Student: Which surface of Naegleria profilin does this antibody Fv cover?

Target: MATLPWTQWVQGALLAPSAASGVEAVLLIGKDGAMWGLAGNWNVSPTEAQSLAALLKGWTEQSAPISPTFAGSKFMGIRCDGTEFVCNGPNKTAAVGVVCPKTVVVAMGKLEQARTISAAIGKAVSAVNEYL

Starting design: VH: EVQLVESGGGLVKPGGSLRLSCAASGYTFSSGVIHWVRQAPGKGLEWIGYIFPALDITHYNEKFKTRFTISVDKAKNSAYLQMNSLRAEDTAVYYCTRTESYSPYFDYWGQGTLVTVSS VL: DIQMTQSPSSLSASVGDRVTITCRASEDIGKYLAWYQQKPGKVPKLLIYDASTLHTGVPSRFSGTGSGTDYTLTISSLQPEDVATYFCQQTQIPPYTFGQGTKLEIK

Computed backbone of the complex, before any changes:
Amino acid sequence: MATLPWTQWVQGALLAPSAASGVEAVLLIGKDGAMWGLAGNWNVSPTEAQSLAALLKGWTEQSAPISPTFAGSKFMGIRCDGTEFVCNGPNKTAAVGVVCPKTVVVAMGKLEQARTISAAIGKAVSAVNEYL
Amino acid sequence: EVQLVESGGGLVKPGGSLRLSCAASGYTFSSGVIHWVRQAPGKGLEWIGYIFPALDITHYNEKFKTRFTISVDKAKNSAYLQMNSLRAEDTAVYYCTRTESYSPYFDYWGQGTLVTVSS
Amino acid sequence: DIQMTQSPSSLSASVGDRVTITCRASEDIGKYLAWYQQKPGKVPKLLIYDASTLHTGVPSRFSGTGSGTDYTLTISSLQPEDVATYFCQQTQIPPYTFGQGTKLEIK
């Protein structure tokens, strides 16, 4: 994975021990599917990022939960509310995604920590909201 | 149209200091990444470092980290390269160049400014 | 630091020739490789990024290929305006190092 400024940001805001986030891996993409940042030893492919962007096109609070693939594993959608989605992954993992004006932040961790992960994303995003 | 214009180059004695400026226009300054790259006369290109104004993040080539500092003034849409303890081998044309924050390729370059370090 | 080694250092070719310039990285750079053209007295200009993607406005006679440590820039039919020095750059990990350059001349 290329080292971009956004990778440094997600590492500091979400993965650093001081973040206390429950986040084990993070993906940041543009709404066009371009990969802005990837951290946490997570082998998300450009094709998977593009597919996520496609799933979220026209997505609203009335939409069905999405089931994206990350690093070769399918995550099964549980819920969405038009700005946040939650998916179950293998081995009791979860992916929590937050849709921003230009981007999507996805954080992966233990399913039991999904609420903690969601809160951490919210905090990190609010700090730089005008750039996301 | 994206434009980057360097200034502040000139003749300086060894041990001296110089501050280069990079005035940017034609895009949202805080959202792009400004890099400094130099080229000694008749030589190749050497990456110095970058600043991402949106997140106030800098990164330096370790070769320059103790002597060179990159900064921005967002109000002036400008980046700066402060160079201290200059040596003859720092003689070069200094470029500022831009990447998008999500892409590592240098799509726009300034015209360069010449720094000559000589006794 | 990742070292980038270009070959050849210089070459001379005729208009219409197929020209190949190579770039080797000291370790796998995952196709995070860019090519730049610098005409005499001018500033560098981006030609190719991500090893093989042409930048907007670059003539289709330019192409890039490669993976891992070995990358190639090809000019399918050399034109007089292609006289320049060409640089590769790895863009995977800072410091974003450049090759030493390849000077291309017309016979």
């Amino acid at each position: 994975m290329a080292t971009l400024p956004w990778t440094q940001w997600v590492q500091g805001a979400l993965l650093a021990p001081s973040a206390a986030s429950g986040v084990e891996a993070v993906l940041l993409i543009g709404k066009d599917g371009a990969m802005w940042g990837l951290a946490g030893n997570w082998n998300v492919s450009p094709t998977e990022a593009q597919s996520l962007a496609a799933l979220l096109k026209g997505w609203t609070e009335q939409s069905a939960p999405i089931s994206p693939t990350f690093a070769g594993s399918k995550f099964m959608g549980i819920r969405c509310d038009g700005t946040e989605f939650v998916c179950n992954g293998p081995n009791k993992t979860a992916a929590v995604g937050v849709v921003c004006p230009k981007t999507v932040v996805v954080a992966m961790g233990k399913l039991e920590q999904a609420r903690t992960i969601s809160a951490a994303i919210g905090k990190a995003v609010s700090a730089v909201n005008e750039y996301l | 149209e994206v434009q980057l214009v360097e200034s502040g180059g000139g003749l300086v004695k060894p041990g001296g200091s110089l501050r280069l400026s990079c005035a940017a226009s034609g895009y949202t300054f805080s959202s792009g990444v400004i890099h400094w790259v130099r080229q000694a006369p008749g030589k190749g290109l050497e990456w110095i470092g970058y600043i991402f104004p949106a997140l106030d993040i800098t990164h330096y080539n370790e070769k320059f980290k103790t002597r060179f500092t990159i900064s921005v003034d967002k109000a002036k849409n400008s980046a700066y390269l402060q160079m201290n303890s200059l040596r003859a081998e720092d003689t070069a044309v200094y470029y500022c160049t831009r990447t998008e924050s999500y892409s590592p390729y240098f799509d726009y370059w300034g015209q360069g400014t010449l720094v000559t370090v000589s006794s | 630091d990742i070292q980038m080694t270009q070959s050849p250092s210089s070459l001379s070719a005729s208009v219409g020739d197929r020209v190949t310039i190579t770039c080797r990285a000291s370790e796998d750079i995952g196709k995070y490789l860019a090519w730049y053209q610098q005409k005499p007295g001018k500033v560098p200009k981006l030609l190719i990024y991500d090893a093989s993607t042409l930048h907007t406005g670059v003539p289709s006679r330019f192409s890039g290929t490669g993976s891992g440590t070995d990358y190639t820039l090809t000019i399918s039919s050399l034109q007089p305006e292609d006289v320049a020095t060409y640089f590769c750059q790895q863009t995977q990990i800072p410091p974003y190092t450049f090759g030493q350059g390849t000077k291309l001349e017309i016979k």

Tutor: It covers the N-terminal tail and first helix, plus nearby W36 and the C-terminal helix. Numbering is sequential along each chain. Binder residues carry VH or VL, and the rest belong to profilin. Every structure and outcome here comes from computation rather than experiment. Each round is compared with the reference, the best design so far.

Student: What happens with VH Y50D/A54V/T58S/Y102F?

Tutor: It is predicted to diminish binding sharply. In the reference, CDR-H2 rests VH Y50 on P5 and VH A54 on Y131, VH T58 grazes Q8, and CDR-H3 puts VH Y102 against W36. The variant has no reliable pose. Replacing a ring with a charge beside proline is one plausible cause.

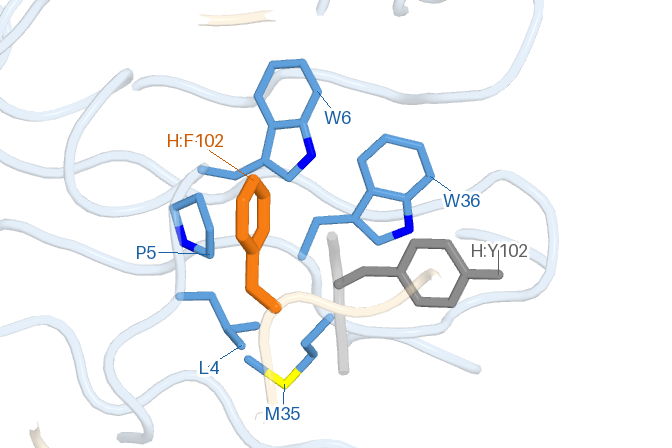
VH Y102F overlaid near W36, with old side chains gray, new ones orange and target residues blue. Only one of the repeated predictions is pictured each time, with dashes for its possible hydrogen bonds; the text follows the consensus of the predictions, so the two can differ.

Student: And VH F52R/P104K with VL I93V?

Tutor: That is predicted to be very harmful, and its placement is uncertain. VH F52 normally covers P5 and W6, VH P104 meets L4, and VL I93 brushes T3. These nonpolar contacts probably suit positive charges poorly.

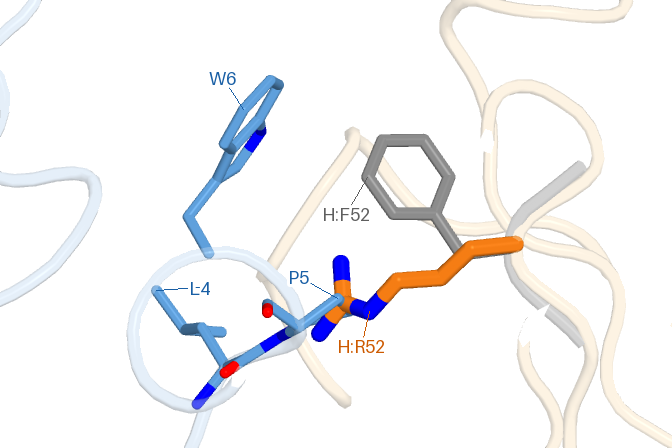
VH F52R overlaid beside L4, P5 and W6.

Student: How about VH S101A/Y102N/P104G?

Tutor: Predicted binding drops steeply, with no dependable pose. Alanine cannot make the hydrogen bond from VH S101 to W6, and glycine may loosen CDR-H3.

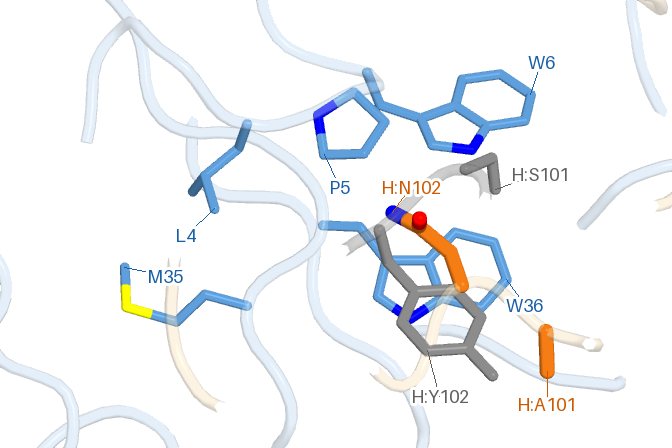
VH S101A/Y102N near W6 and W36.

Student: What about VH Y50A/A54P/S101T?

Tutor: This is predicted to diminish binding greatly. Threonine keeps a hydroxyl, but the ring against P5 goes and proline may distort CDR-H2. Without a credible pose, those remain guesses.

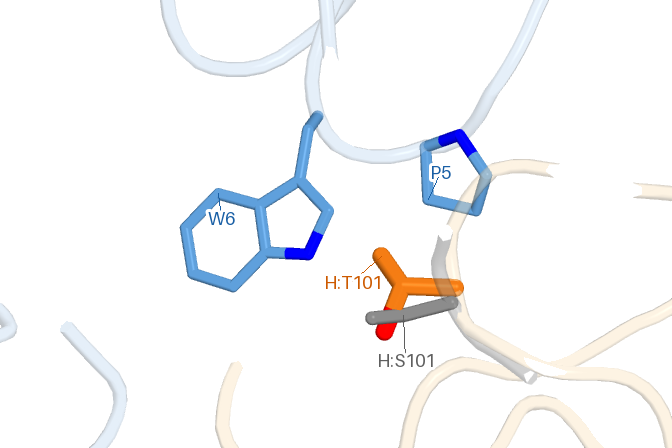
VH S101T overlaid near P5 and W6.

Student: Suppose we take VH S101N/S103V with VL Y32R/Y96F?

Tutor: The set is predicted to be highly harmful, leaving the complex unresolved. VL Y32 in CDR-L1 ordinarily lies against M1 and A2. VL Y96 in CDR-L3 hydrogen-bonds to the T3 backbone through a hydroxyl that phenylalanine lacks, so the tail may lose support.

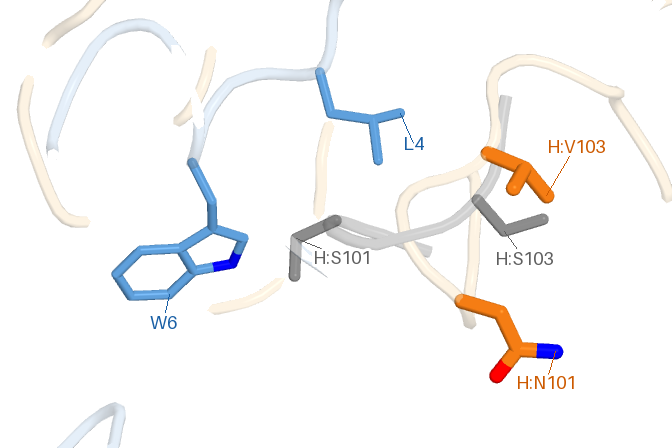
VH S101N/S103V overlaid near L4 and W6.

Student: What does VH Y102W/S103Y do?

Tutor: It is predicted to weaken binding severely, and no clear arrangement emerges. VH S103 only skims L4, but two enlarged neighbors could crowd the space around L4 and W36.

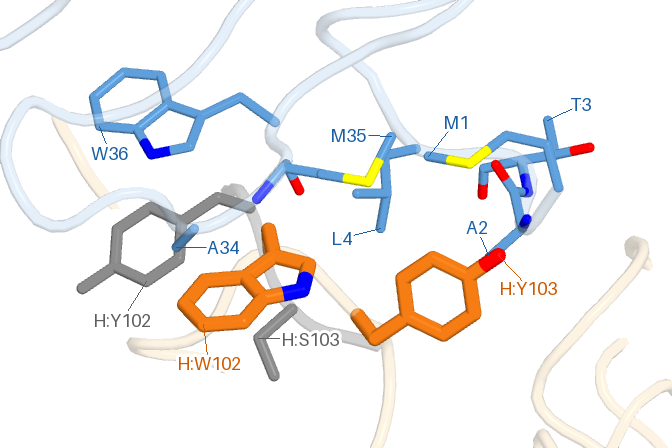
VH Y102W/S103Y overlaid near L4, M35 and W36.

Student: And VH S103M/P104E?

Tutor: Again, it is predicted to be very harmful, without a trustworthy pose. Glutamate beside the greasy L4 may be costly, as may methionine's bulk.

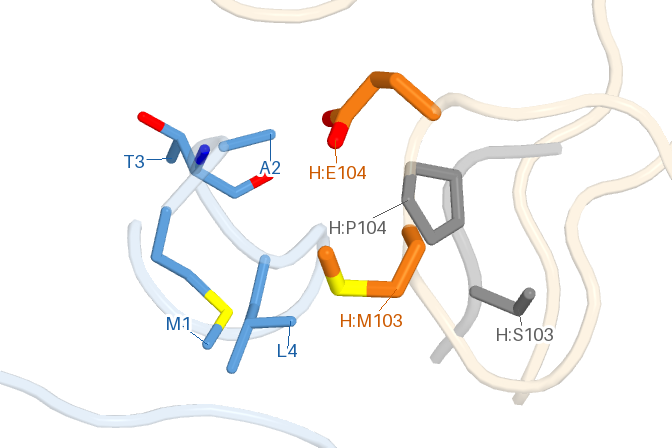
VH S103M/P104E beside residues M1 through L4.

Student: How does VH Y102A/P104V fare?

Tutor: It is predicted to boost binding and becomes the reference. VH A102 still meets W36, so that contact needs no ring. VH V104 lies against A2, whereas proline met L4, and VH S31 gains contact with Y131. Perhaps the reshaped loop lets the binder settle better, though neither substitution is isolated.

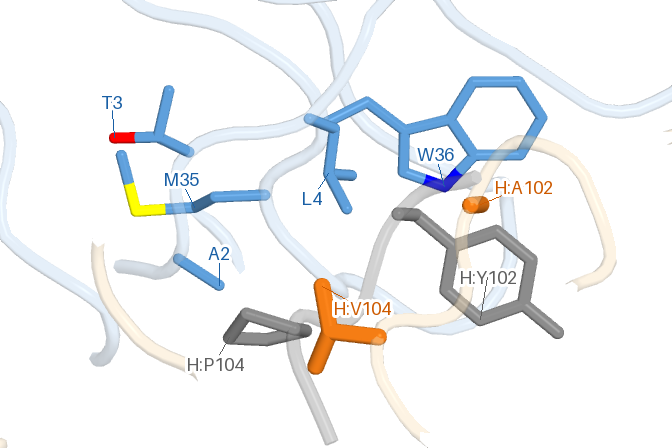
VH Y102A/P104V near A2, L4 and W36.

Student: What about VH Y50W/S101V/A102S with VL Q92R?

Tutor: This is predicted to boost binding greatly, and it becomes the reference. VH W50 keeps the P5 contact and adds a hydrogen bond to the T3 backbone, which its indole NH can donate. VH V101 trades serine's hydrogen bond to W6 for nonpolar contact with both W6 and W36, while VH S102 stays against W36. The VH T58 backbone also bonds to Q8.

These gains apparently outweigh the losses. VL R92 merely grazes A2 where glutamine bonded to T3, and hydrogen bonds from VH S30 to Y131 and VL Y32 to A2 disappear.

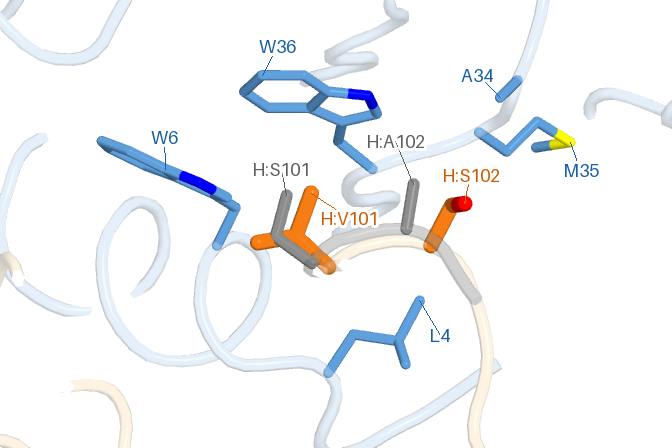
VH S101V/A102S near W6 and W36, with the binders superposed.

Student: Next, VH S30I/V101Y/S102M with VL Y96S?

Tutor: Binding is predicted to fall sharply. The pose changes, and VH Y101 meets T3 instead of the tryptophans. VH I30, VH M102 and VL S96 lose their predecessors' steady contacts with Y131, W36 and T3, respectively. The larger CDR-H3 residues may not fit the old site.

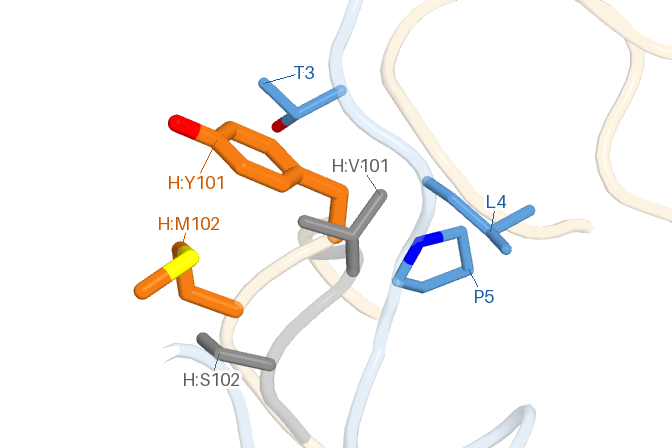
VH V101Y/S102M near T3, L4 and P5, with the binders superposed.

Student: And VH W50M/F52V?

Tutor: The pair is predicted to be very harmful, with no convincing pose. Both rings around P5 vanish, along with the indole's bond to T3. Hydrophobicity alone seems insufficient here.

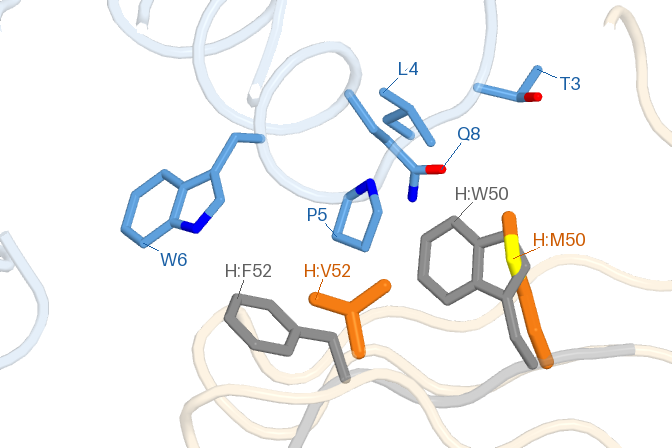
VH W50M/F52V overlaid near T3, P5 and W6.

Student: What of VH A54R with VL P94I?

Tutor: It is predicted to diminish binding. In an altered pose, VH R54 only brushes T3 and Y131, and VL I94 meets A16 rather than T3. Arginine may be too long for alanine's place against Y131.

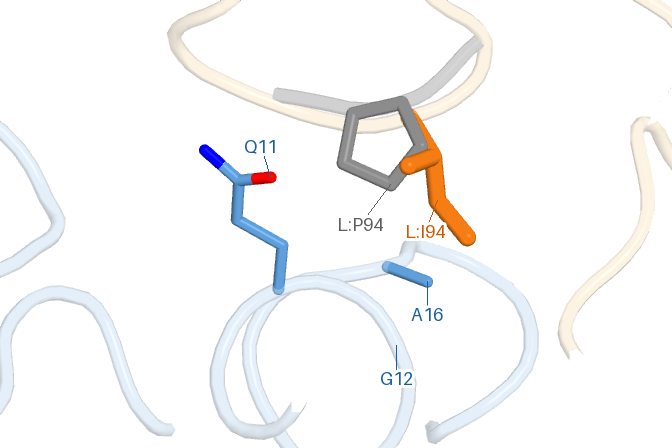
VL P94I near Q11, G12 and A16, with the binders superposed.

Student: How about VH V33D/F52G/A54L/I57Q?

Tutor: A large loss of binding is predicted, and the pose is undetermined. VH V33 in CDR-H1, VH F52 and VH I57 all touch P5 in the reference, so this probably dismantles the proline's nonpolar surroundings.

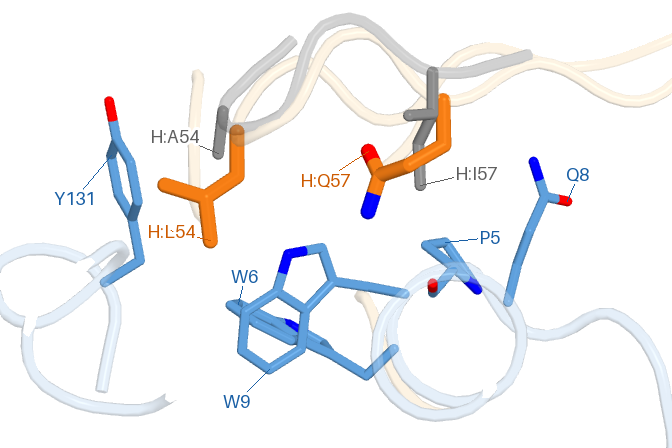
VH A54L/I57Q overlaid near P5, Q8 and Y131.

Student: And VL R92N/P94I?

Tutor: It is predicted to be harmless but no better, so the reference stays. VL N92 makes a backbone-to-backbone hydrogen bond with A2, and VL I94 meets T3 as proline did. Since isoleucine is tolerated here, VH A54R looks the likelier cause of the earlier drop.

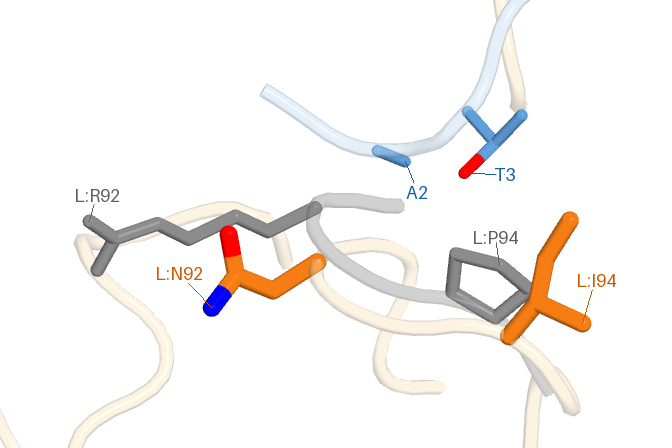
VL R92N/P94I beside A2 and T3.

Student: What happens with VH V33A/F52D and VL Y96D?

Tutor: They are predicted to diminish binding drastically, and placement becomes unreliable. The side chains facing P5 shrink, aspartate replaces the ring against W6, and the tyrosine that bonds to T3 goes. Burying these charges would probably be costly.

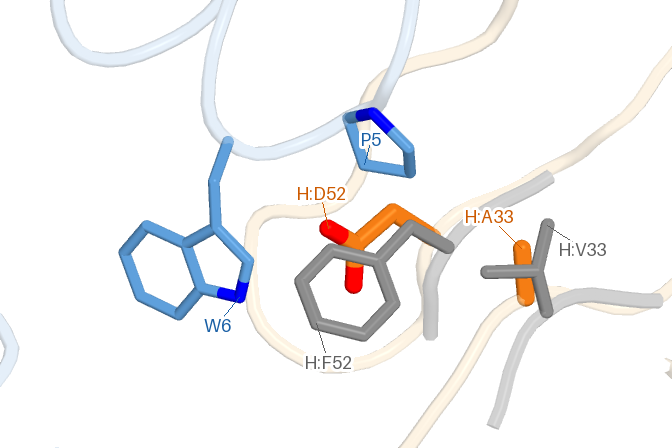
VH V33A/F52D overlaid near P5 and W6.

Student: And VH W50I/V101G/S102G?

Tutor: That is predicted to be strongly harmful. VH I50 still touches P5 but cannot bond to T3. The pose shifts, with the glycines leaving the tryptophans to graze K102, L4 and Y131, and VH L55 losing W6. Some side chain seems necessary to seat CDR-H3.

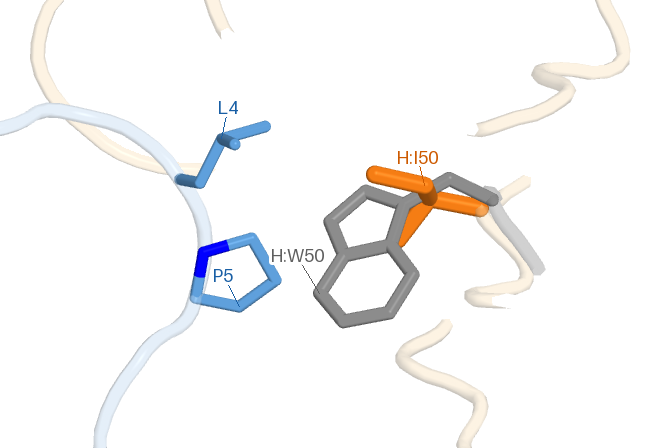
VH W50I near L4 and P5, with the binders superposed.

Student: What does VH S30T/I57N/T99S do?

Tutor: It is predicted to be helpful and becomes the reference. Where isoleucine simply rested on P5, the amide of VH N57 can both donate and accept, and it hydrogen-bonds to Q8 and the P5 backbone. VH T30 keeps the Y131 contact, while VH S99 has no stable contact. VH W50 also reaches L4 and Q8, and framework VH K74 bonds to Y131, though VH L55 loses Y131 and VL Y32 loses M1. The new polar bonds plausibly help, but the substitutions share the credit.

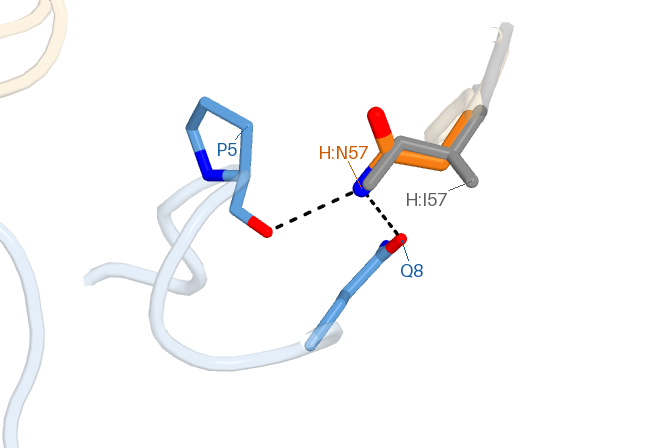
VH I57N beside P5 and Q8.

Student: Which design comes out best?

Tutor: This one, predicted to bind far better than the start. It carries VH S30T/Y50W/I57N/T99S/S101V/Y102S/P104V and VL Q92R.

Final design: VH: EVQLVESGGGLVKPGGSLRLSCAASGYTFTSGVIHWVRQAPGKGLEWIGWIFPALDNTHYNEKFKTRFTISVDKAKNSAYLQMNSLRAEDTAVYYCTRSEVSSVYFDYWGQGTLVTVSS VL: DIQMTQSPSSLSASVGDRVTITCRASEDIGKYLAWYQQKPGKVPKLLIYDASTLHTGVPSRFSGTGSGTDYTLTISSLQPEDVATYFCQQTRIPPYTFGQGTKLEIK

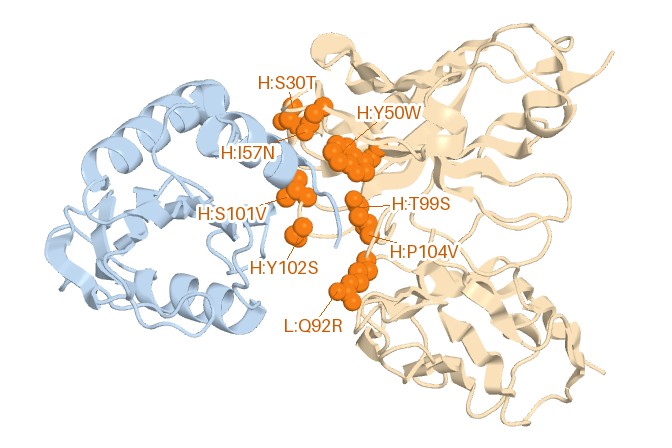
The final complex, with the target pale blue, the binder pale orange and changed side chains as orange spheres.

Student: So what does this target want from a binder?

Tutor: The predictions favor a mostly VH interface around P5 and W6. It has aromatic rings at VH 50 and VH 52, with tryptophan at VH 50 also bonding to the T3 backbone. VH V33 adds nonpolar contact with P5, and VH L55 covers W6, W9 and V128.

In CDR-H3, they favor compact side chains, with valine at VH 101 against W6 and W36, and serine or alanine at VH 102. At the edges, they favor asparagine at VH 57 for Q8 and the P5 backbone, and small residues at VH 30 and VH 54 against Y131. VL 92 and VL 94 appear more tolerant.

They disfavor losing the CDR-H2 rings, placing charges against L4, P5 or W6, and putting bulky residues or glycines at VH 101 and VH 102. Every round combines substitutions, so these preferences for individual positions remain inferences.